Designing a minibinder for ribosome-binding factor A

The target, ribosome-binding factor A from Pseudomonadota: MLRHALAEMLARSEIHDDVLSSSVITVAEVRMTPDLKLATAYIMPLGGGDAAPVIAALEKHKKYIRSTLAKAVNLKYAPDVRFRADEGFDEAMKIERLLNSPQVRRDVEKDDE

The 70-residue starting binder: SSPLTRELLREASRFFKLQGEREEEFGPAPGSKLSRLSTRRIVKLMRRHLRGKVPANASDREVIEYVRNQ

The two are predicted to dock like this:
């Protein structure tokens, strides 16, 4: 719910920021603390580039993002929002590539002795 | 093992540690970025690499947990 709302906001360029408007940003995951007071959005720029400028821009606009997301998902409270780079997607893609390589496939297929 | 298999084990170790840090702070994730088949294959290679360091009857989850704590 929050992941989709944030992704929609970024895709529609609803935030007035040159970095955010000129970047293609994937929202990989949004995690909530168990008490629902903090949402952490994991962000990945297209092409796997440095996420730091994007994260800085998102943090600059966090109050606007927070209130807009609360309205979009009809929340009575607005959770605090923070942003982090999602390294897990890039790592998973590297792993899948390595697993499919001939050398690794051979090692996987060997006996388990 | 091949140099690419050693690289895979390094990358998979990093992935499991990142996943564990996120789960420690936020609780279990709703899904995984790696398929079940891919995870099985990685753990098979990890068991081979970790022979003597984990019990032979350790579950896949127990092997992953061992790696997370290294």
């Amino acid at each position: 719910m929050l992941r989709h709302a944030l992704a929609e906001m970024l895709a529609r360029s609803e935030i007035h920021d040159d970095v955010l408007s000129s970047s293609v940003i994937t929202v990989a995951e949004v995690r909530m603390t168990p008490d629902l007071k903090l949402a952490t959005a994991y962000i990945m720029p297209l092409g796997g580039g440095d996420a730091a400028p994007v994260i800085a821009a998102l943090e600059k606009h966090k109050k606007y993002i927070r209130s807009t997301l609360a309205k979009a998902v009809n929340l009575k409270y607005a959770p605090d929002v923070r942003f982090r780079a999602d390294e897990g997607f890039d790592e998973a893609m590297k792993i899948e590539r390595l697993l499919n390589s001939p050398q690794v496939r051979r090692d996987v297929e060997k006996d388990d002795e | 093992s091949s140099p690419l298999t050693r690289e895979l084990l390094r990358e998979a170790s990093r992935f499991f540690k990142l996943q564990g840090e996120r789960e420690e702070e936020f609780g279990p994730a709703p899904g995984s970025k790696l398929s079940r088949l891919s995870t099985r294959r990685i753990v098979k290679l990890m068991r081979r690499h970790l022979r003597g360091k984990v019990p032979a009857n350790a579950s896949d989850r127990e092997v992953i947990e061992y790696v997370r704590n290294q």

The binder's first two helices lie against a largely helical stretch of the target, from Glu87 to Val108, where nonpolar and charged side chains mingle. The end of the binder's first helix and the following loop reach target strands bearing Glu29, Arg31, Tyr42 and Arg82. All structures and binding outcomes here are computed rather than measured. Each mutant is built on, and compared with, the best design so far, called the working design.

1. Any binding penalty from E7K and R41G? Yes, a large predicted one. Binder Glu7 ordinarily rests against target Leu98, and binder Arg41 against target Val108. The mutant cannot be placed reliably, so its contacts offer no explanation. Glycine may loosen the second helix, but that cannot be separated from the charge reversal in the first. The starting binder remains the working design.

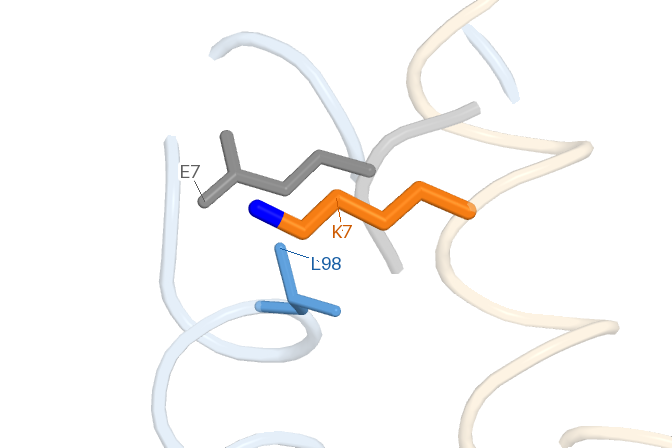
E7K beside target Leu98, with the old side chain gray, the new one orange and target residues blue. Only one of the repeated predictions is pictured each time, with dashes for its possible hydrogen bonds; the text follows the consensus of the predictions, so the two can differ.

2. What's the binding verdict on E11S, S38Q and R41L? Favorable: stronger predicted binding. In the first helix, Ser11 gives up glutamate's salt bridge to target Lys94, but replaces a like-charge encounter with target Glu91 by a hydrogen bond. In the second, position 38 trades a hydrogen bond to target Glu96 for packing against Leu99, while binder Leu41 keeps the contact with target Val108. Less repulsion and better nonpolar cover are both plausible causes. All three swaps enter the working design.

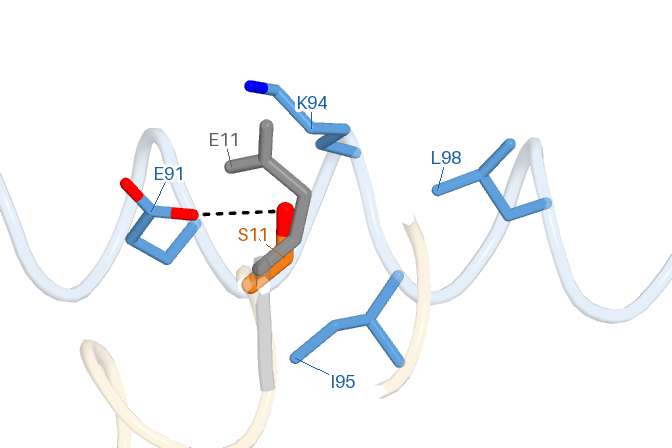
E11S among target Glu91, Lys94, Ile95 and Leu98.

3. Do F26Y and K33Y leave binding unchanged? No, modelled binding goes up. At the end of the first helix, Tyr26 loses a backbone hydrogen bond to target Arg31, but stays against the strands and adds hydrogen bonds to target Thr40, Tyr42 and Arg82. In the binder's loop, Tyr33 exchanges lysine's salt bridges to target Glu29 and Asp86 for packing and hydrogen bonding with Asp86, still touching Gly88, Phe89 and Ala92. A ring tipped with a hydroxyl may suit such partly polar surfaces. Both swaps are carried forward.

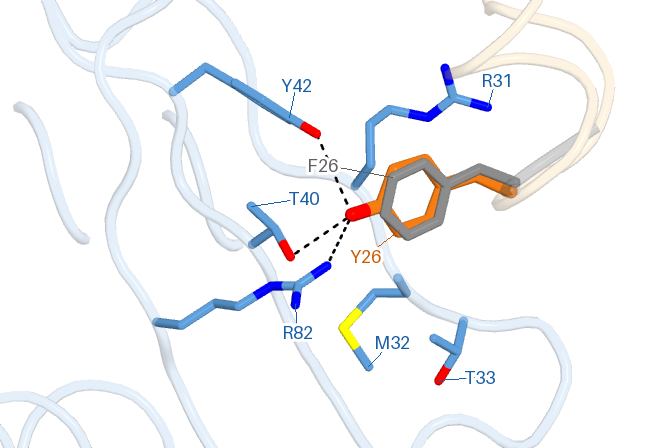
F26Y with target Arg31, Met32, Thr33, Thr40, Tyr42 and Arg82.

4. Is there a binding penalty from S11A and Y26H? Yes, the predicted penalty is large, and neither is kept. Binder Ala11 touches target Lys94 and Ile95 but lacks the hydroxyl that bonds to Glu91. Binder His26 keeps a hydrogen bond to target Thr40 while losing Thr33, Tyr42 and Arg82. The smaller ring probably covers the strands less well, though either swap could contribute.

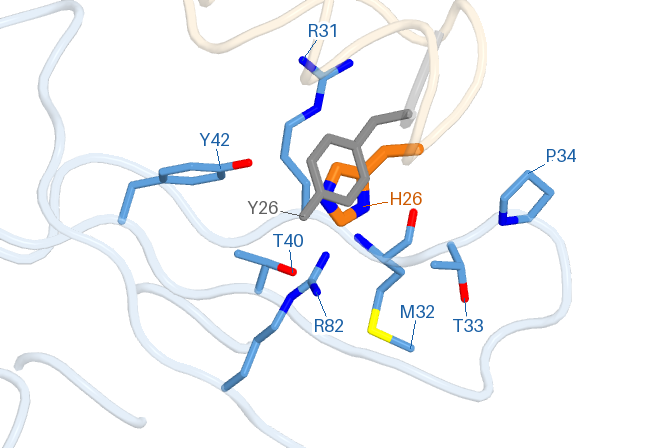
Y26H near target Arg31, Met32, Thr33, Thr40, Tyr42 and Arg82.

5. What's the verdict on E7P and R14I? Unfavorable: much weaker computed binding, so both are dropped. Binder Pro7 still meets target Leu98, but proline tends to distort a helix. Binder Ile14 touches target Glu91 without arginine's salt bridges to Glu87 and Glu91. The binder also shifts on the target, perhaps reflecting a disturbed first helix, lost charge pairing or both.

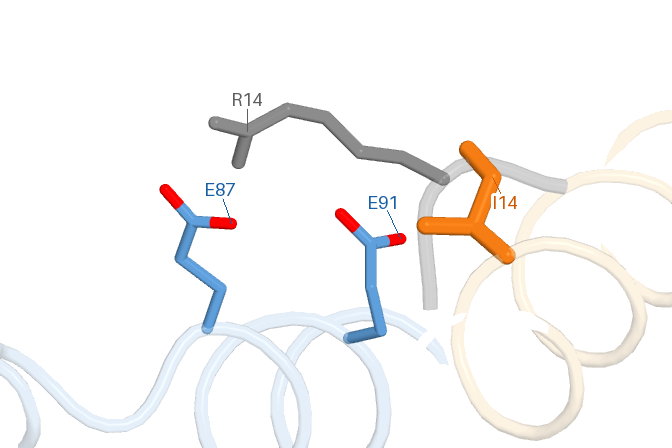
R14I facing target Glu87 and Glu91.

6. Do A12L and L18F leave binding as it is? No, predicted binding goes down. Both enlarge first-helix side chains: Leu12 presses on target Ile95, which alanine only grazes, and binder Phe18 extends beyond target Glu87 to Gly88 and Glu91. Elsewhere, however, polar links disappear from binder Ser2, Arg14 and Tyr26 to target Asp107, Glu87 and Tyr42, respectively. The extra bulk may nudge these pairs out of alignment. The working design stays.

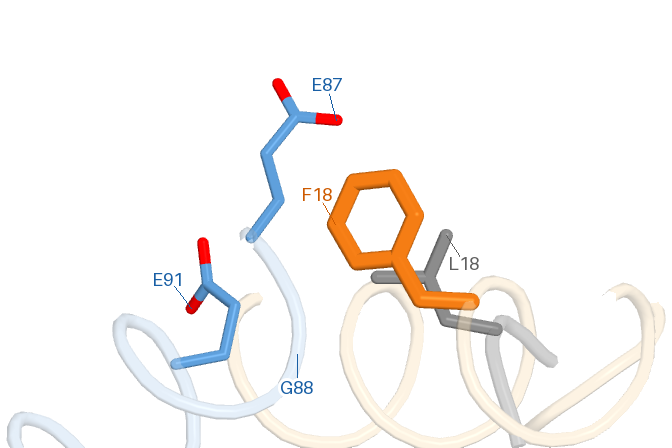
L18F alongside target Glu87, Gly88 and Glu91.

7. Any cost to binding from R14K, P30E and K44R? Yes, a steep predicted cost, and none is adopted. In the working design, Arg14 pairs with target Glu87 and Glu91, the binder's loop residue Pro30 brushes target Arg31, and binder Lys44 bonds to the backbone of target Val108. The mutant has no dependable placement, leaving the cause unclear, even though two of its swaps preserve charge.

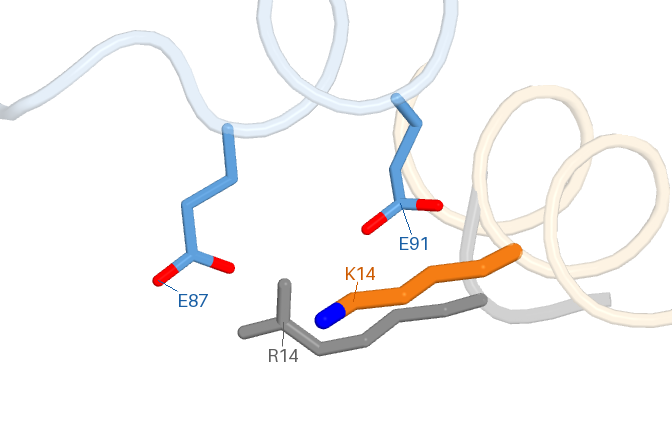
R14K with target Glu87 and Glu91.

8. How does binding fare with F15D, R22E and G27K? Poorly: it is predicted to be far weaker, and the swaps are discarded. Binder Phe15 normally covers target Gly88, Glu91, Ala92 and Ile95, binder Arg22 pairs with target Glu29 and Asp86, and the backbone of binder Gly27 bonds to target Arg31. The new contacts are uncertain, but adding acids opposite an already acidic surface is a likely source of trouble.

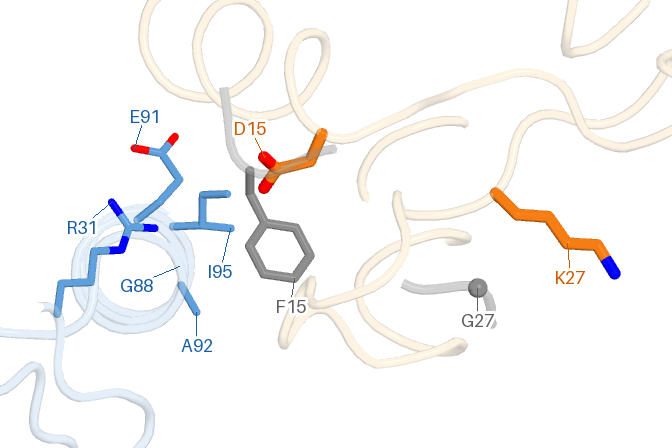
F15D and G27K with target Arg31, Gly88, Glu91, Ala92 and Ile95.

9. Is binding unchanged by L8V, R14K and Y26N? No, modelled binding falls sharply. Each swap shortens a first-helix side chain. Binder Val8 no longer reaches target Ile95, and binder Lys14 pairs with target Glu91 but not Glu87. Binder Asn26 still hydrogen-bonds to target Thr40 and Tyr42, yet packs only against Arg31. Keeping similar chemistry may not be enough when reach and surface area shrink. None is retained.

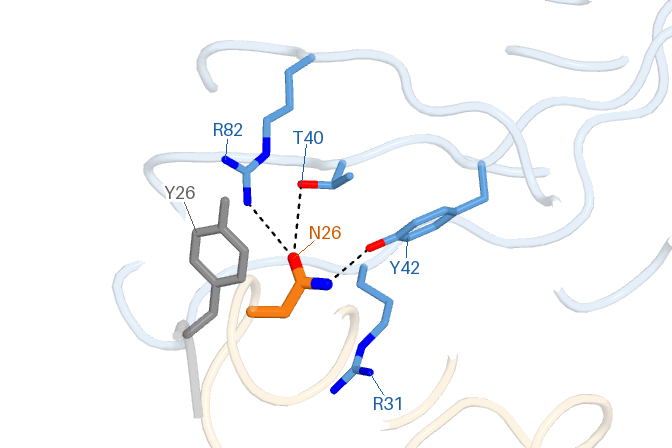
Y26N near target Arg31, Thr40, Tyr42 and Arg82, with the old binder laid onto the new pose.

10. Any binding penalty from S11E and Y26F? None to speak of is predicted, and no bonus either. Both restore starting residues. Binder Glu11 again sits near the like charge of target Glu91. Binder Phe26 loses the hydroxyl's hydrogen bonds, but lies against target Arg31, Met32 and Tyr42 and regains its backbone bond to Arg31. This suggests that S38Q, R41L and K33Y together can sustain the earlier gains, and that the hydroxyl at 26 is dispensable. The working design keeps Ser11 and Tyr26.

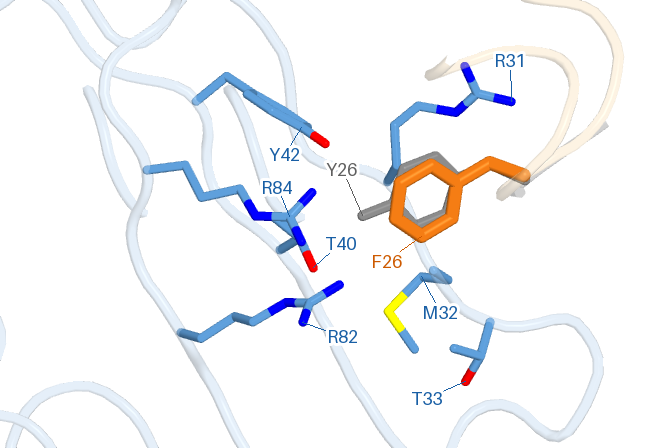
Y26F among target Arg31, Met32, Thr33, Thr40, Tyr42, Arg82 and Arg84.

11. What's the binding verdict on S2H, L4F and L8E? Unfavorable: far weaker predicted binding, so all are set aside. Near the binder's N-terminus, Ser2 ordinarily hydrogen-bonds to target Asp107, while binder Leu4 meets target Leu98 and Gln103. Binder Leu8 nestles against target Ile95, Leu98 and Leu99. Burying glutamate on that nonpolar patch could be costly, but no trustworthy complex emerges to confirm it.

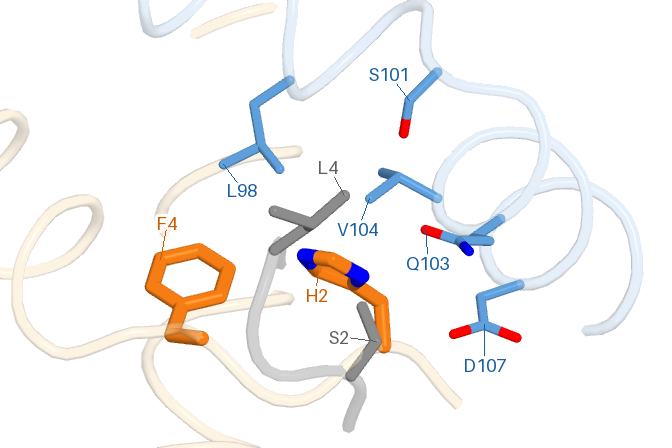
S2H and L4F with target Leu98, Ser101, Gln103, Val104 and Asp107.

12. Do L18R and Y26H leave binding unchanged? No, computed binding drops a long way. Binder Arg18 gains salt bridges to target Glu87 and Glu91, but binder Arg14 loses its own to Glu87, so the arginines may compete. Binder His26 hydrogen-bonds to target Arg31 and Tyr42, with its packing reduced to Arg31. As in mutant 4, histidine accompanies thinner coverage of the strands, though it is not tested alone. Neither swap stays.

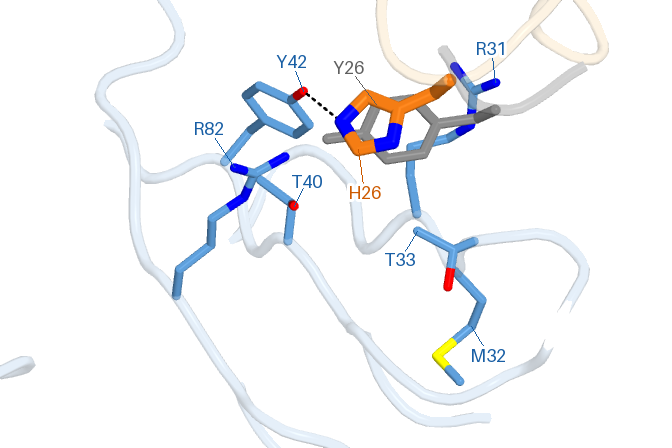
Y26H beside target Arg31, Met32, Thr33, Thr40, Tyr42 and Arg82.

13. Do E7W and L45S carry a binding penalty? Yes, a heavy one in the prediction, and both are rejected. Binder Trp7 keeps target Leu98 and adds Lys94. In the second helix, Ser45 touches target Leu99 instead of Asp107 and Val108, and binder Ser2 loses a hydrogen bond to target Asp107. Losing leucine's nonpolar cover may outweigh anything the tryptophan offers.

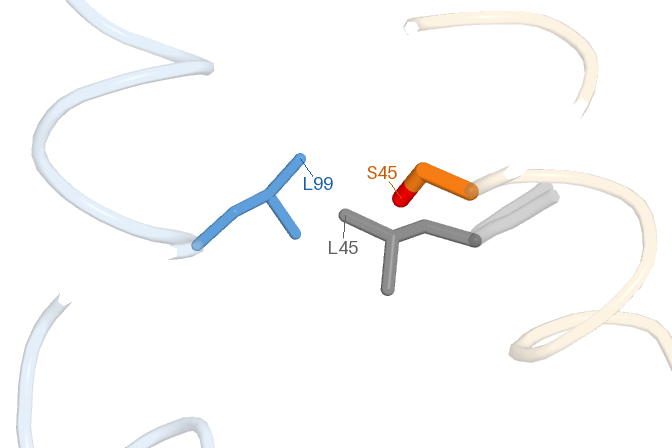
L45S near target Leu99, with the old binder superimposed on the new pose.

14. What's the verdict on L18H and R48H? Indifferent: no real change in predicted binding. Binder His18 keeps target Glu87 and adds Gly88. Binder His48 merely skims target Asp111, giving up arginine's salt bridge to Asp112 and its bonds to the backbone of Asp107 and Lys110. Those links near the target's chain end may be worth little, or the other swap may compensate. The working design is unchanged.

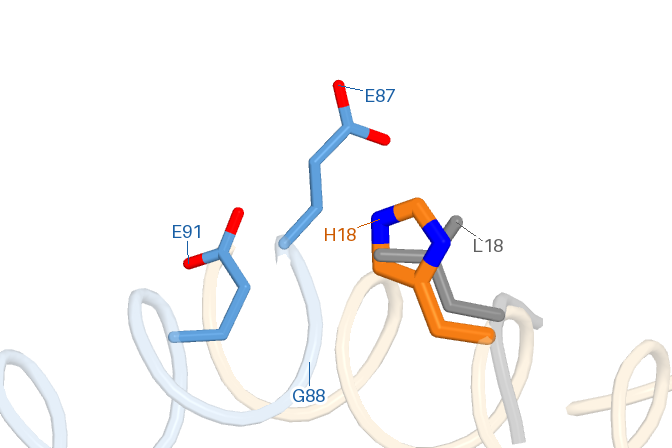
L18H next to target Glu87, Gly88 and Glu91.

15. Does binding hold steady with R22E, Y33F and I42A? No, it is predicted to weaken greatly, and none goes forward. Without a reliable bound arrangement, only the old contacts offer clues. Binder Glu22 would face target Glu29 and Asp86 with a like charge, binder Phe33 lacks the hydroxyl that bonds to Asp86, and binder Ala42 offers less than isoleucine to target Ile95 and Leu99. Any of these could matter.

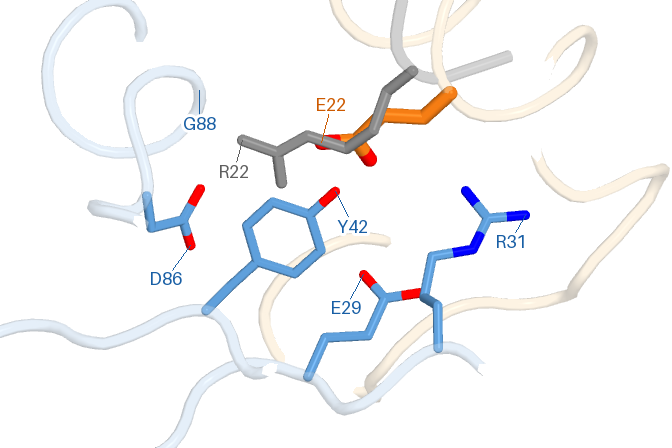
R22E among target Glu29, Arg31, Tyr42, Asp86 and Gly88.

16. Any binding penalty from A12S, Y33F and L34V? Yes, a large modelled penalty. Binder Ser12, like alanine, hardly reaches target Ile95. The binder's loop changes more: Tyr33 and Leu34 together cover target Asp86, Gly88, Phe89, Ala92 and Ile95, whereas neither replacement holds a consistent contact. The tyrosine hydroxyl, leucine's reach or both may keep this loop seated. These swaps are left out.

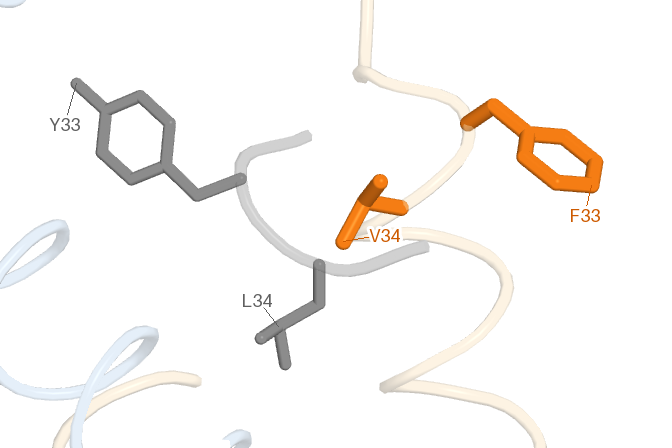
Y33F and L34V, with the old binder laid onto the new pose and no target residue near enough to draw.

The best design overall is mutant 3, which carries E11S, F26Y, K33Y, S38Q and R41L and is predicted to bind far better than the start: SSPLTRELLRSASRFFKLQGEREEEYGPAPGSYLSRLQTRLIVKLMRRHLRGKVPANASDREVIEYVRNQ

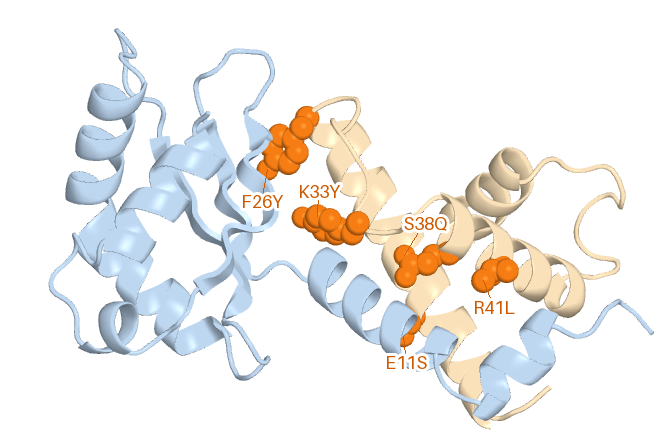
The whole final complex, with the target pale blue, the binder pale orange and side chains that differ from the start as orange spheres.

What does this target want from a binder? Because the swaps come in groups, preferences at single positions are inferences. The predictions favor a nonpolar core of binder Leu8, Phe15, Leu34 and Ile42 over target Ala92, Ile95, Leu98 and Leu99. Binder Gln38 adds cover at target Leu99, and binder Leu41 and Leu45 extend it to target Val108. They also favor a large aromatic side chain at binder position 26, tyrosine or phenylalanine, against the strands, and tyrosine at 33, reaching target Asp86.

Around that core, the predictions favor partners for the target's acids: binder Arg14 for Glu87 and Glu91, binder Arg22 for Glu29 and Asp86, and the small hydroxyl side chains of binder Ser2 and Thr5 for Asp107. Binder positions 11, 18 and 48 appear to allow some variation. The predictions argue against acids at 8, 15 or 22, smaller side chains in the core, histidine or asparagine at 26, and proline or glycine within the helices. Extra bulk or charge also looks unhelpful wherever it displaces existing polar contacts.